Designing a nanobody against an archaeal dodecin domain-containing protein

Target, a dodecin domain-containing protein from Archaea: MAQQTETRTNDQQHTHRTAKVIEIVGSSTHGFEDAIDNALADARSTTRGITGAQVKNMSIECDNGEVTEYKADLKVAFGIERTQEP

Starting nanobody, numbered sequentially along the chain: QVQLQESGGGLVQAGGSLRLSCAASGRDFIAPLTGWFRQAPGKEREFVAAIRRFSKRTKYVDSVKGRFTISRDNSKNTVYLEMNSLKPEDTAVYYCGAGDPKDDLSSNADEYDYWGQGTQVTVSS

Co-folded model of the target and the binder:
């Protein structure tokens, strides 16, 4: 009792974009927004084609209760270039 | 290629106002800091104001505080300099620059990697 349905040659697959992801930590003495900016700028210096970023974590460093550093851990996505299709 | 284009310069009477725009173009432009500099004939280039992309923290040279306002619209990738109560000594070519400085807000032109061509502001007395 074999059900044979939809067995036809089909080249109508979704086009998938492939992305590579790196994790990078940005920091600032002034706030999380600048820490994120710094992380993205650092990522750009080593990676091209950034398509997005997810802030995974935000943390602070303190000295005796005074904040000395704001850190943002980013997961930064960038596209893998497809030069040609066969 | 990243390009910065200034606009909004012109001739204005003392006490008047102008608004300069610095529009950035180019894909994947990422610069945390944008700043305005000016250079009058026979003078050294002078820092005017700077703004951070996300936090929008600002820095101004003392001579323009209270008269000039820097702002930005990230949806248009454009930074503005609103100049009020203009004086003849504000006459200069105004340049916008963008960079990723080691310090969060830099008045040092060497920390800016991209520059526009400049727009002339002339304030007559």
């Amino acid at each position: 009792m074999a059900q044979q349905t939809e067995t036809r040659t089909n080249d109508q697959q979704h086009t998938h974009r492939t992305a590579k992801v790196i994790e990078i930590v940005g920091s600032s003495t002034h706030g999380f927004e600048d820490a994120i900016d710094n992380a993205l700028a650092d990522a750009r210096s080593t990676t091209r084609g950034i398509t997005g970023a997810q802030v995974k974590n935000m943390s602070i460093e303190c000295d005796n209760g005074e904040v000395t550093e704001y850190k943002a851990d980013l997961k930064v996505a960038f596209g893998i270039e497809r030069t040609q299709e066969p | 290629q990243v390009q910065l284009q200034e606009s909004g310069g012109g001739l204005v009477q003392a006490g008047g106002s102008l608004r300069l725009s610095c529009a950035a173009s180019g894909r994947d432009f990422i610069a945390p800091l944008t700043g305005w500099f000016r250079q009058a004939p026979g003078k050294e280039r002078e820092f005017v104001a700077a703004i951070r992309r996300f936090s929008k923290r600002t820095k101004y040279v003392d001579s323009v505080k209270g008269r000039f306002t820097i702002s930005r619209d990230n949806s248009k990738n454009t930074v503005y300099l609103e100049m009020n109560s203009l004086k003849p000594e504000d006459t200069a070519v105004y340049y916008c620059g963008a960079g990723d400085p080691k310090d969060d807000l830099s008045s040092n032109a060497d920390e800016y990697d991209y520059w526009g061509q400049g727009t002339q502001v002339t304030v007559s007395s």

All structures and binding outcomes here are computed predictions, and none has been measured.

1. Problem: With the starting nanobody as the template, is predicted binding tighter or looser after R52->N and R57->P in CDR2? Solution: Looser. In the template, both arginines form salt bridges with target D34, while R52 hydrogen-bonds to target N38 and R57 to target H30. The new design cannot be placed reliably, but removing two positive charges beside an acidic helix is a likely cause.

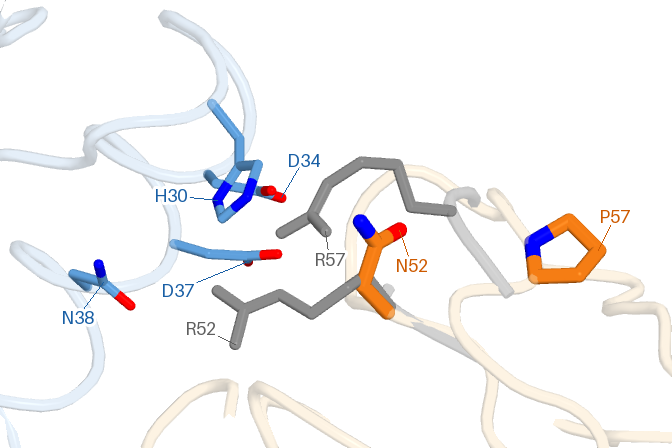
R52->N and R57->P overlaid on the earlier pose, with old side chains gray, new ones orange, and target H30, D34, D37 and N38 blue. Each close-up shows one of several predicted models, with close polar atoms joined by dashes; the description keeps to bonds found in a majority of the models.

2. Problem: Are R52->K and F54->N, both in CDR2, predicted to improve on the template? Solution: No, a step backward. Lysine keeps the charge but lacks arginine's broad hydrogen-bonding tip, and asparagine gives up the ring that lies against target D37 and L40. With no dependable pose, either change could be responsible.

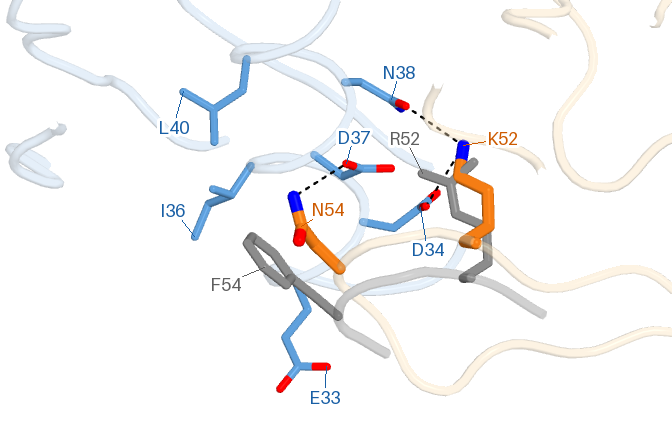
R52->K and F54->N near target D34, D37, N38 and L40.

3. Problem: Is F54->Y alone tolerated without loss of predicted affinity? Solution: No, predicted affinity falls. Tyrosine adds only a hydroxyl, which may be too bulky or polar near target L40, though the new contacts are too uncertain to tell.

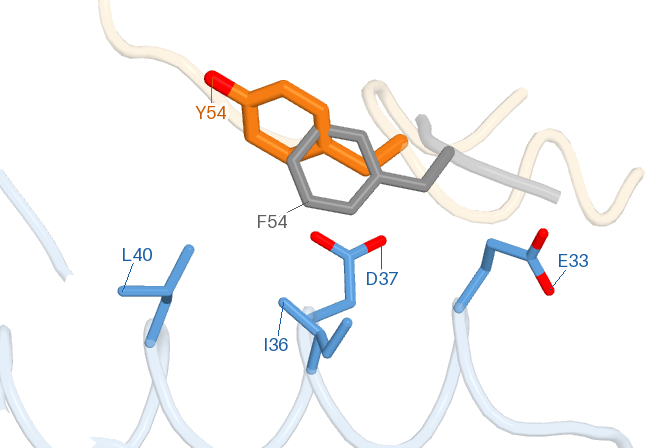
F54->Y beside target E33, I36, D37 and L40.

4. Problem: In modelled binding, is R57->D an improvement or a regression? Solution: A regression. Binder R57 rests against target H30 and pairs with target D34. No trustworthy pose emerges for aspartate, but the reversed charge would plausibly turn that attraction into repulsion.

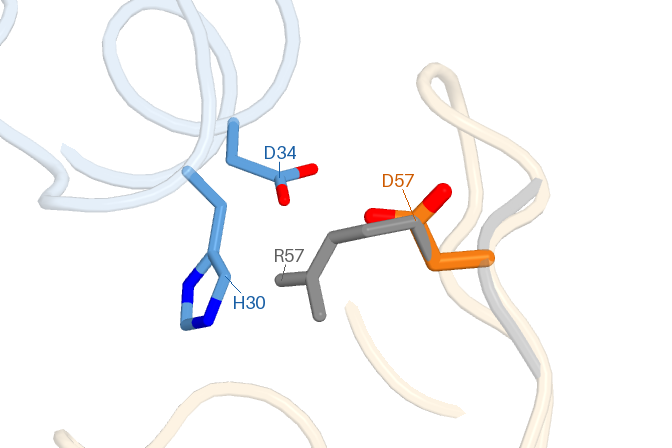
R57->D overlaid on the earlier pose, with target H30 and D34.

5. Problem: Is binding expected to tighten or loosen after P32->V in CDR1 and F54->I in CDR2? Solution: To tighten, and both changes enter the template. V32 keeps proline's contacts with target D37 and A41. I54 retains the backbone hydrogen bond to target D37 and lies against target E33 instead of L40. The pose shifts, bringing binder F29 onto target I50, while binder D100 leaves the like charge of target D42 and pairs with target R44. The branched side chains may seat the helix better, but neither can be credited alone.

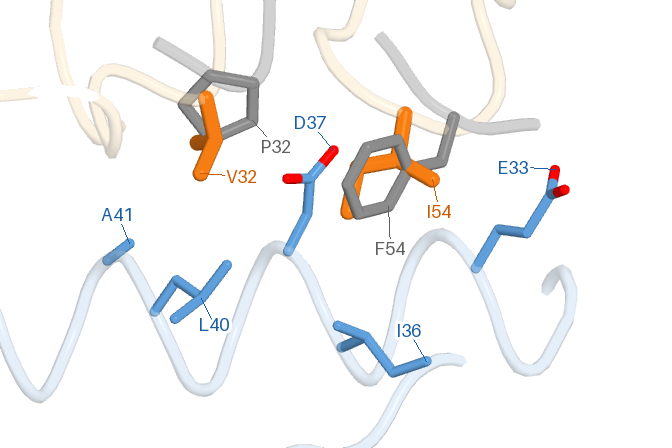
P32->V and F54->I with target E33, I36, D37, L40 and A41.

6. Problem: Does the prediction rate A31->N in CDR1 above the template? Solution: Yes, an improvement, and it is carried forward. Either residue only grazes target R44, so direct contacts do not explain the gain. Binder S55 acquires a backbone hydrogen bond to target D37, suggesting an indirect effect.

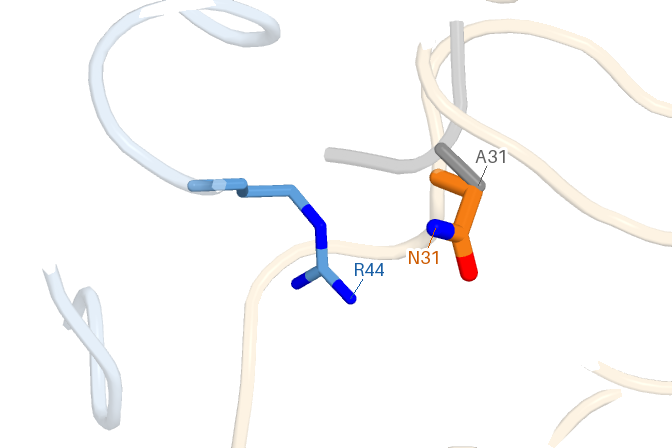
A31->N near target R44.

7. Problem: Can the template take F29->Y in CDR1 and R52->Y in CDR2 without losing computed affinity? Solution: No, the predicted loss is large. F29 touches target L40 and I50, whereas Y29 finds no lasting contact. Y52 still leans on target D37 but lacks arginine's salt bridges to target D34 and D37 and its hydrogen bond to target N38. That lost network probably matters, though the changes are not separated.

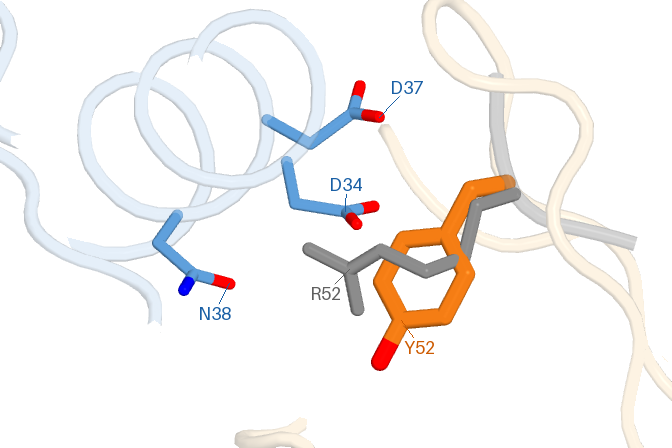
R52->Y with target D34, D37 and N38.

8. Problem: Does S107->D in CDR3 advance or set back predicted binding? Solution: It sets it back. Neither residue has a stable contact with the target, so the cause is unclear. Binder S55 loses its backbone hydrogen bond to target D37, and extra negative charge may be unwelcome against an acidic site.

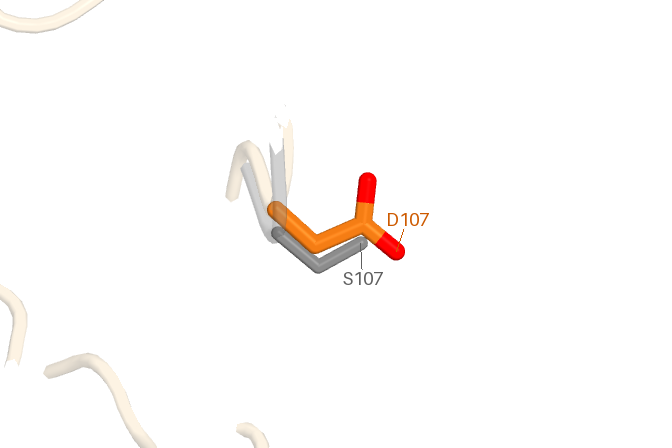
S107->D, with no target residue near enough to draw.

9. Problem: Tighter or looser predicted binding after F29->Y and V32->I in CDR1? Solution: Looser. I32 meets target D37 and A41 as valine does, while Y29 gives up target L40, I50 and a backbone hydrogen bond to target R44. Binder D28 and I30 take over contacts with target R44 and I50, and binder D103 leaves target S28. These mixed exchanges point to no single cause.

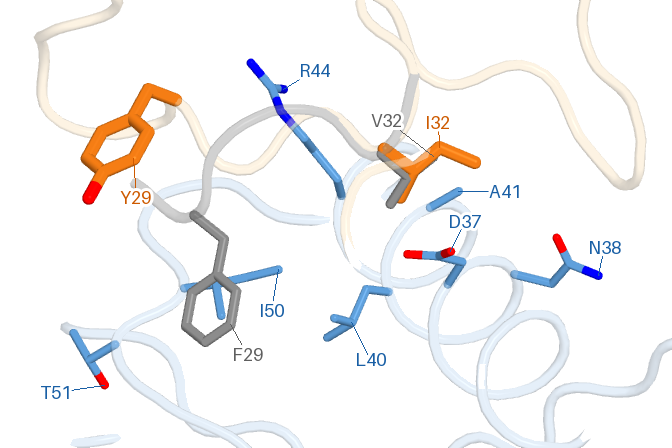
F29->Y and V32->I with target D37, L40, A41, R44 and I50.

10. Problem: Would D28->A in CDR1 with I54->V in CDR2 be expected to better the template? Solution: No, a large step backward. In the template, D28 hydrogen-bonds to the backbone of target G49, and I54 fits against target E33, I36 and D37. Shortening both side chains could weaken both footholds, but there is no reliable pose to confirm this.

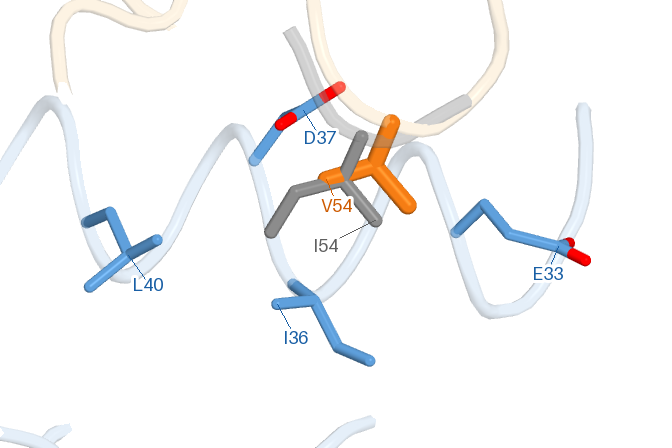
I54->V beside target E33, I36, D37 and L40.

11. Problem: Are F29->S in CDR1 and L105->V in CDR3 tolerated without loss of modelled affinity? Solution: Yes, it even improves, and both join the template. Position 105 makes no persistent target contact before or after, and S29 drops phenylalanine's contacts. However, binder D28 gains a backbone hydrogen bond to target R44, and binder I30 settles against target R44 and I50. A small residue at 29 may let its neighbours fit better than tyrosine does, although V105 could also contribute.

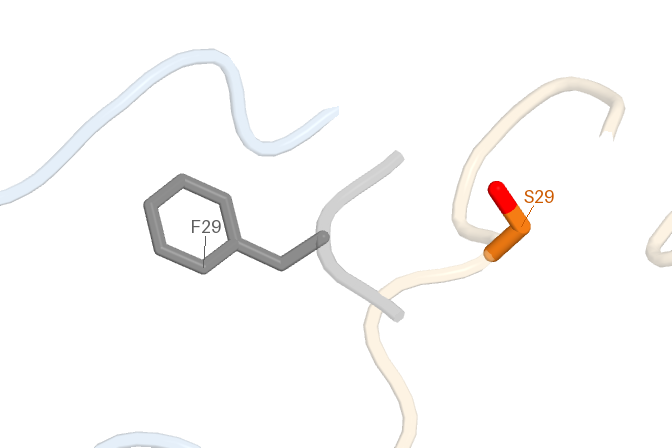
F29->S, with the old binder overlaid on the new pose and no target residue close enough to draw.

12. Problem: For predicted binding, are R52->K and R57->S in CDR2 an improvement or a regression? Solution: A large regression. K52 keeps the salt bridge to target D34 but loses the one to target D37 and the hydrogen bond to target N38. S57 no longer holds target H30 or D34, and binder S55 loses its hydrogen bond to that aspartate. One lysine apparently cannot sustain the network built around two arginines.

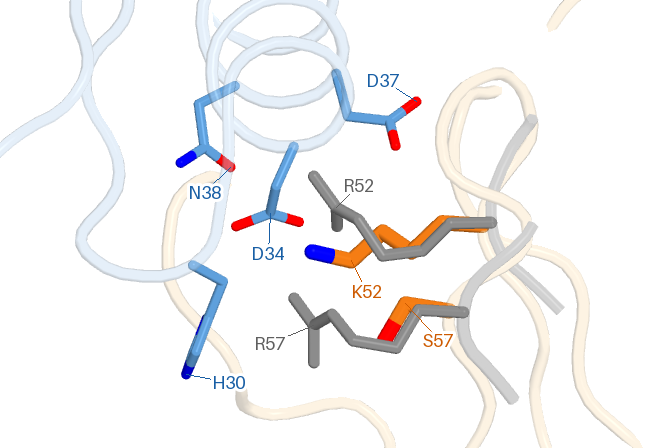
R52->K and R57->S with target H30, D34, D37 and N38.

13. Problem: Is computed binding stronger or weaker after R27->L in CDR1 and R52->V in CDR2? Solution: Much weaker. R27 only brushes target R48 and G49, whereas R52 bonds to target D34, D37 and N38. A short, nonpolar valine cannot make those bonds and is the likelier cause, though the changes come together and the new pose is uncertain.

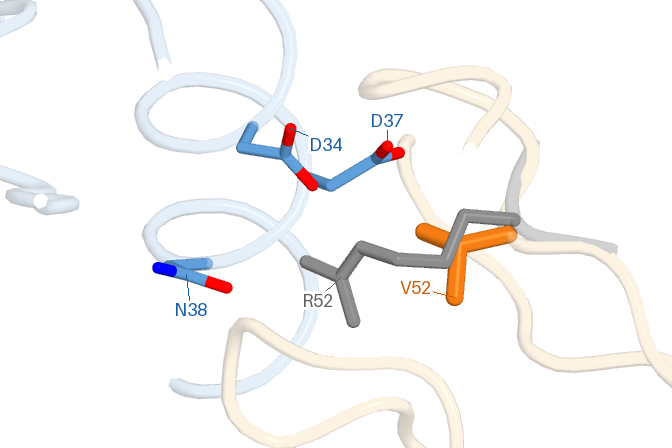
R52->V overlaid on the earlier pose, with target D34, D37 and N38.

14. Problem: Are I54->N in CDR2 and D103->H in CDR3 predicted to outdo the template? Solution: No, they fall behind. N54 adds a hydrogen bond to target D37 but loses the packing against target E33 and I36. H103 keeps hydrogen bonds to target N38 and lets go of target S28. The added polar bond may not repay the lost packing, although histidine could share the cost.

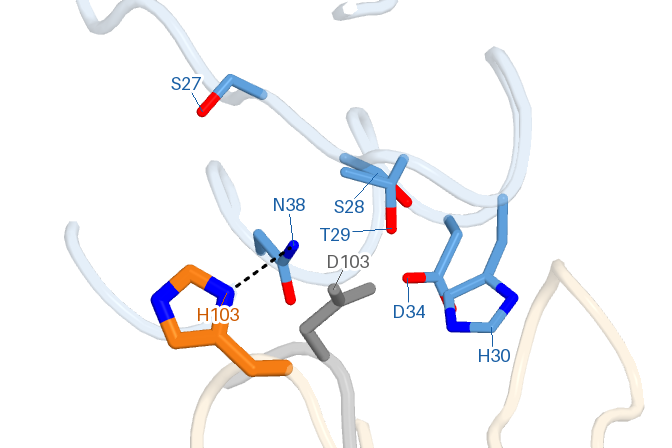
D103->H near target S28, H30, D34 and N38.

15. Problem: Is expected affinity preserved with I54->N and R57->Y in CDR2? Solution: No, it drops sharply. The model finds no convincing placement, but tyrosine cannot reproduce arginine's salt bridge to target D34. Losing that charge along with isoleucine's nonpolar surface plausibly undermines this loop's hold on the helix.

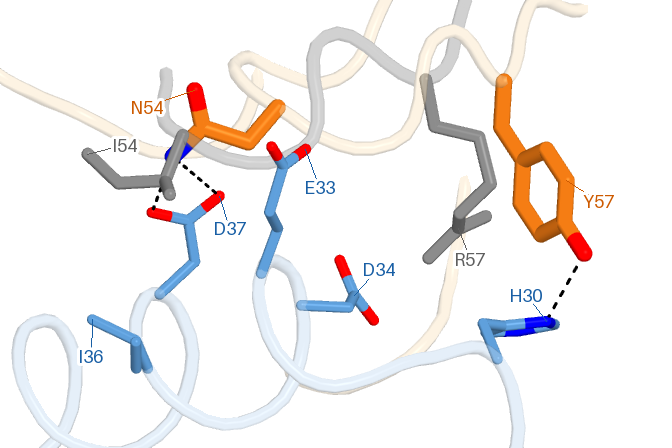
I54->N and R57->Y with target H30, E33, D34, I36 and D37.

16. Problem: Is D103->A in CDR3 a gain or a loss for predicted binding? Solution: Neither; it performs about on par, and the template keeps D103. Alanine retains the backbone hydrogen bond to target N38 but loses the side-chain contacts with target S28 and N38, and binder R52 loses its salt bridge to target D37. Removing a negative charge near target D34 may offset these losses, or they may simply matter little.

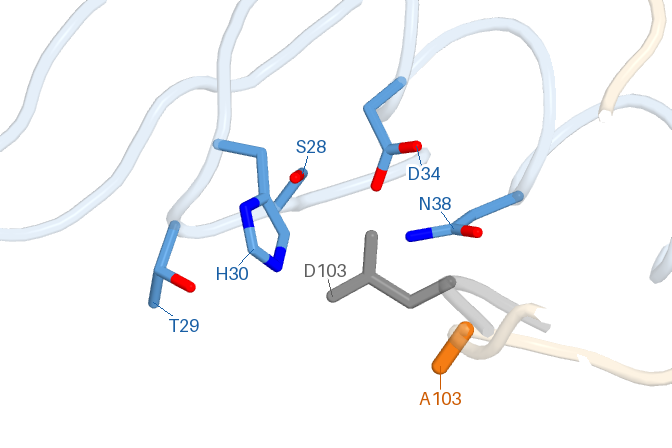
D103->A near target S28, H30, D34 and N38.

The best overall is design 11, carrying F29->S, A31->N, P32->V, F54->I and L105->V. It is predicted to bind far better than the starting nanobody, and its interface is modelled with confidence.

Final sequence: QVQLQESGGGLVQAGGSLRLSCAASGRDSINVLTGWFRQAPGKEREFVAAIRRISKRTKYVDSVKGRFTISRDNSKNTVYLEMNSLKPEDTAVYYCGAGDPKDDVSSNADEYDYWGQGTQVTVSS

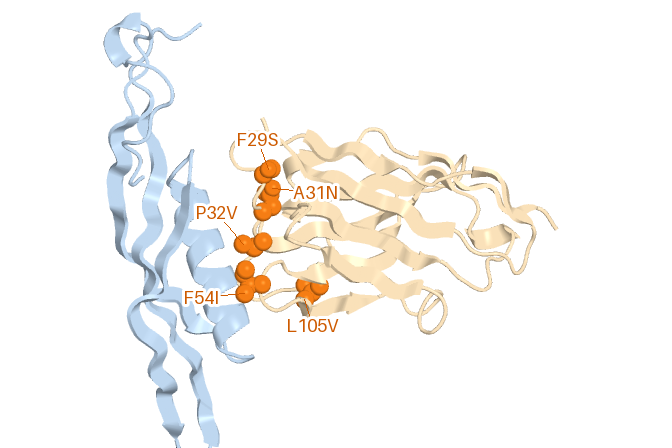
The whole final complex, with the target pale blue, the binder pale orange, and side chains that differ from the start as orange spheres.

The predictions favor a binder that meets the acidic part of the target's helix with arginines at 52 and 57, both paired with target D34 and supported by a hydrogen bond from binder S55. They also favor branched nonpolar side chains along that helix, with binder I54 against target E33, I36 and D37, and binder V32 against target D37, L40 and A41. In CDR1, D28 bonds to target R44 and G49, and I30 covers target R44 and I50, with serine at 29 and asparagine at 31 perhaps helping indirectly. CDR3 supplies complementary charges, D100 for target R44 and K102 for target D42, while the aspartate at 103 appears dispensable.

As single changes, the predictions disfavor tyrosine at 54 and aspartate at 57 or 107. They also disfavor every design that replaces R52 or R57, or that puts tyrosine at 29 or asparagine or valine at 54, although most of that evidence comes from paired changes.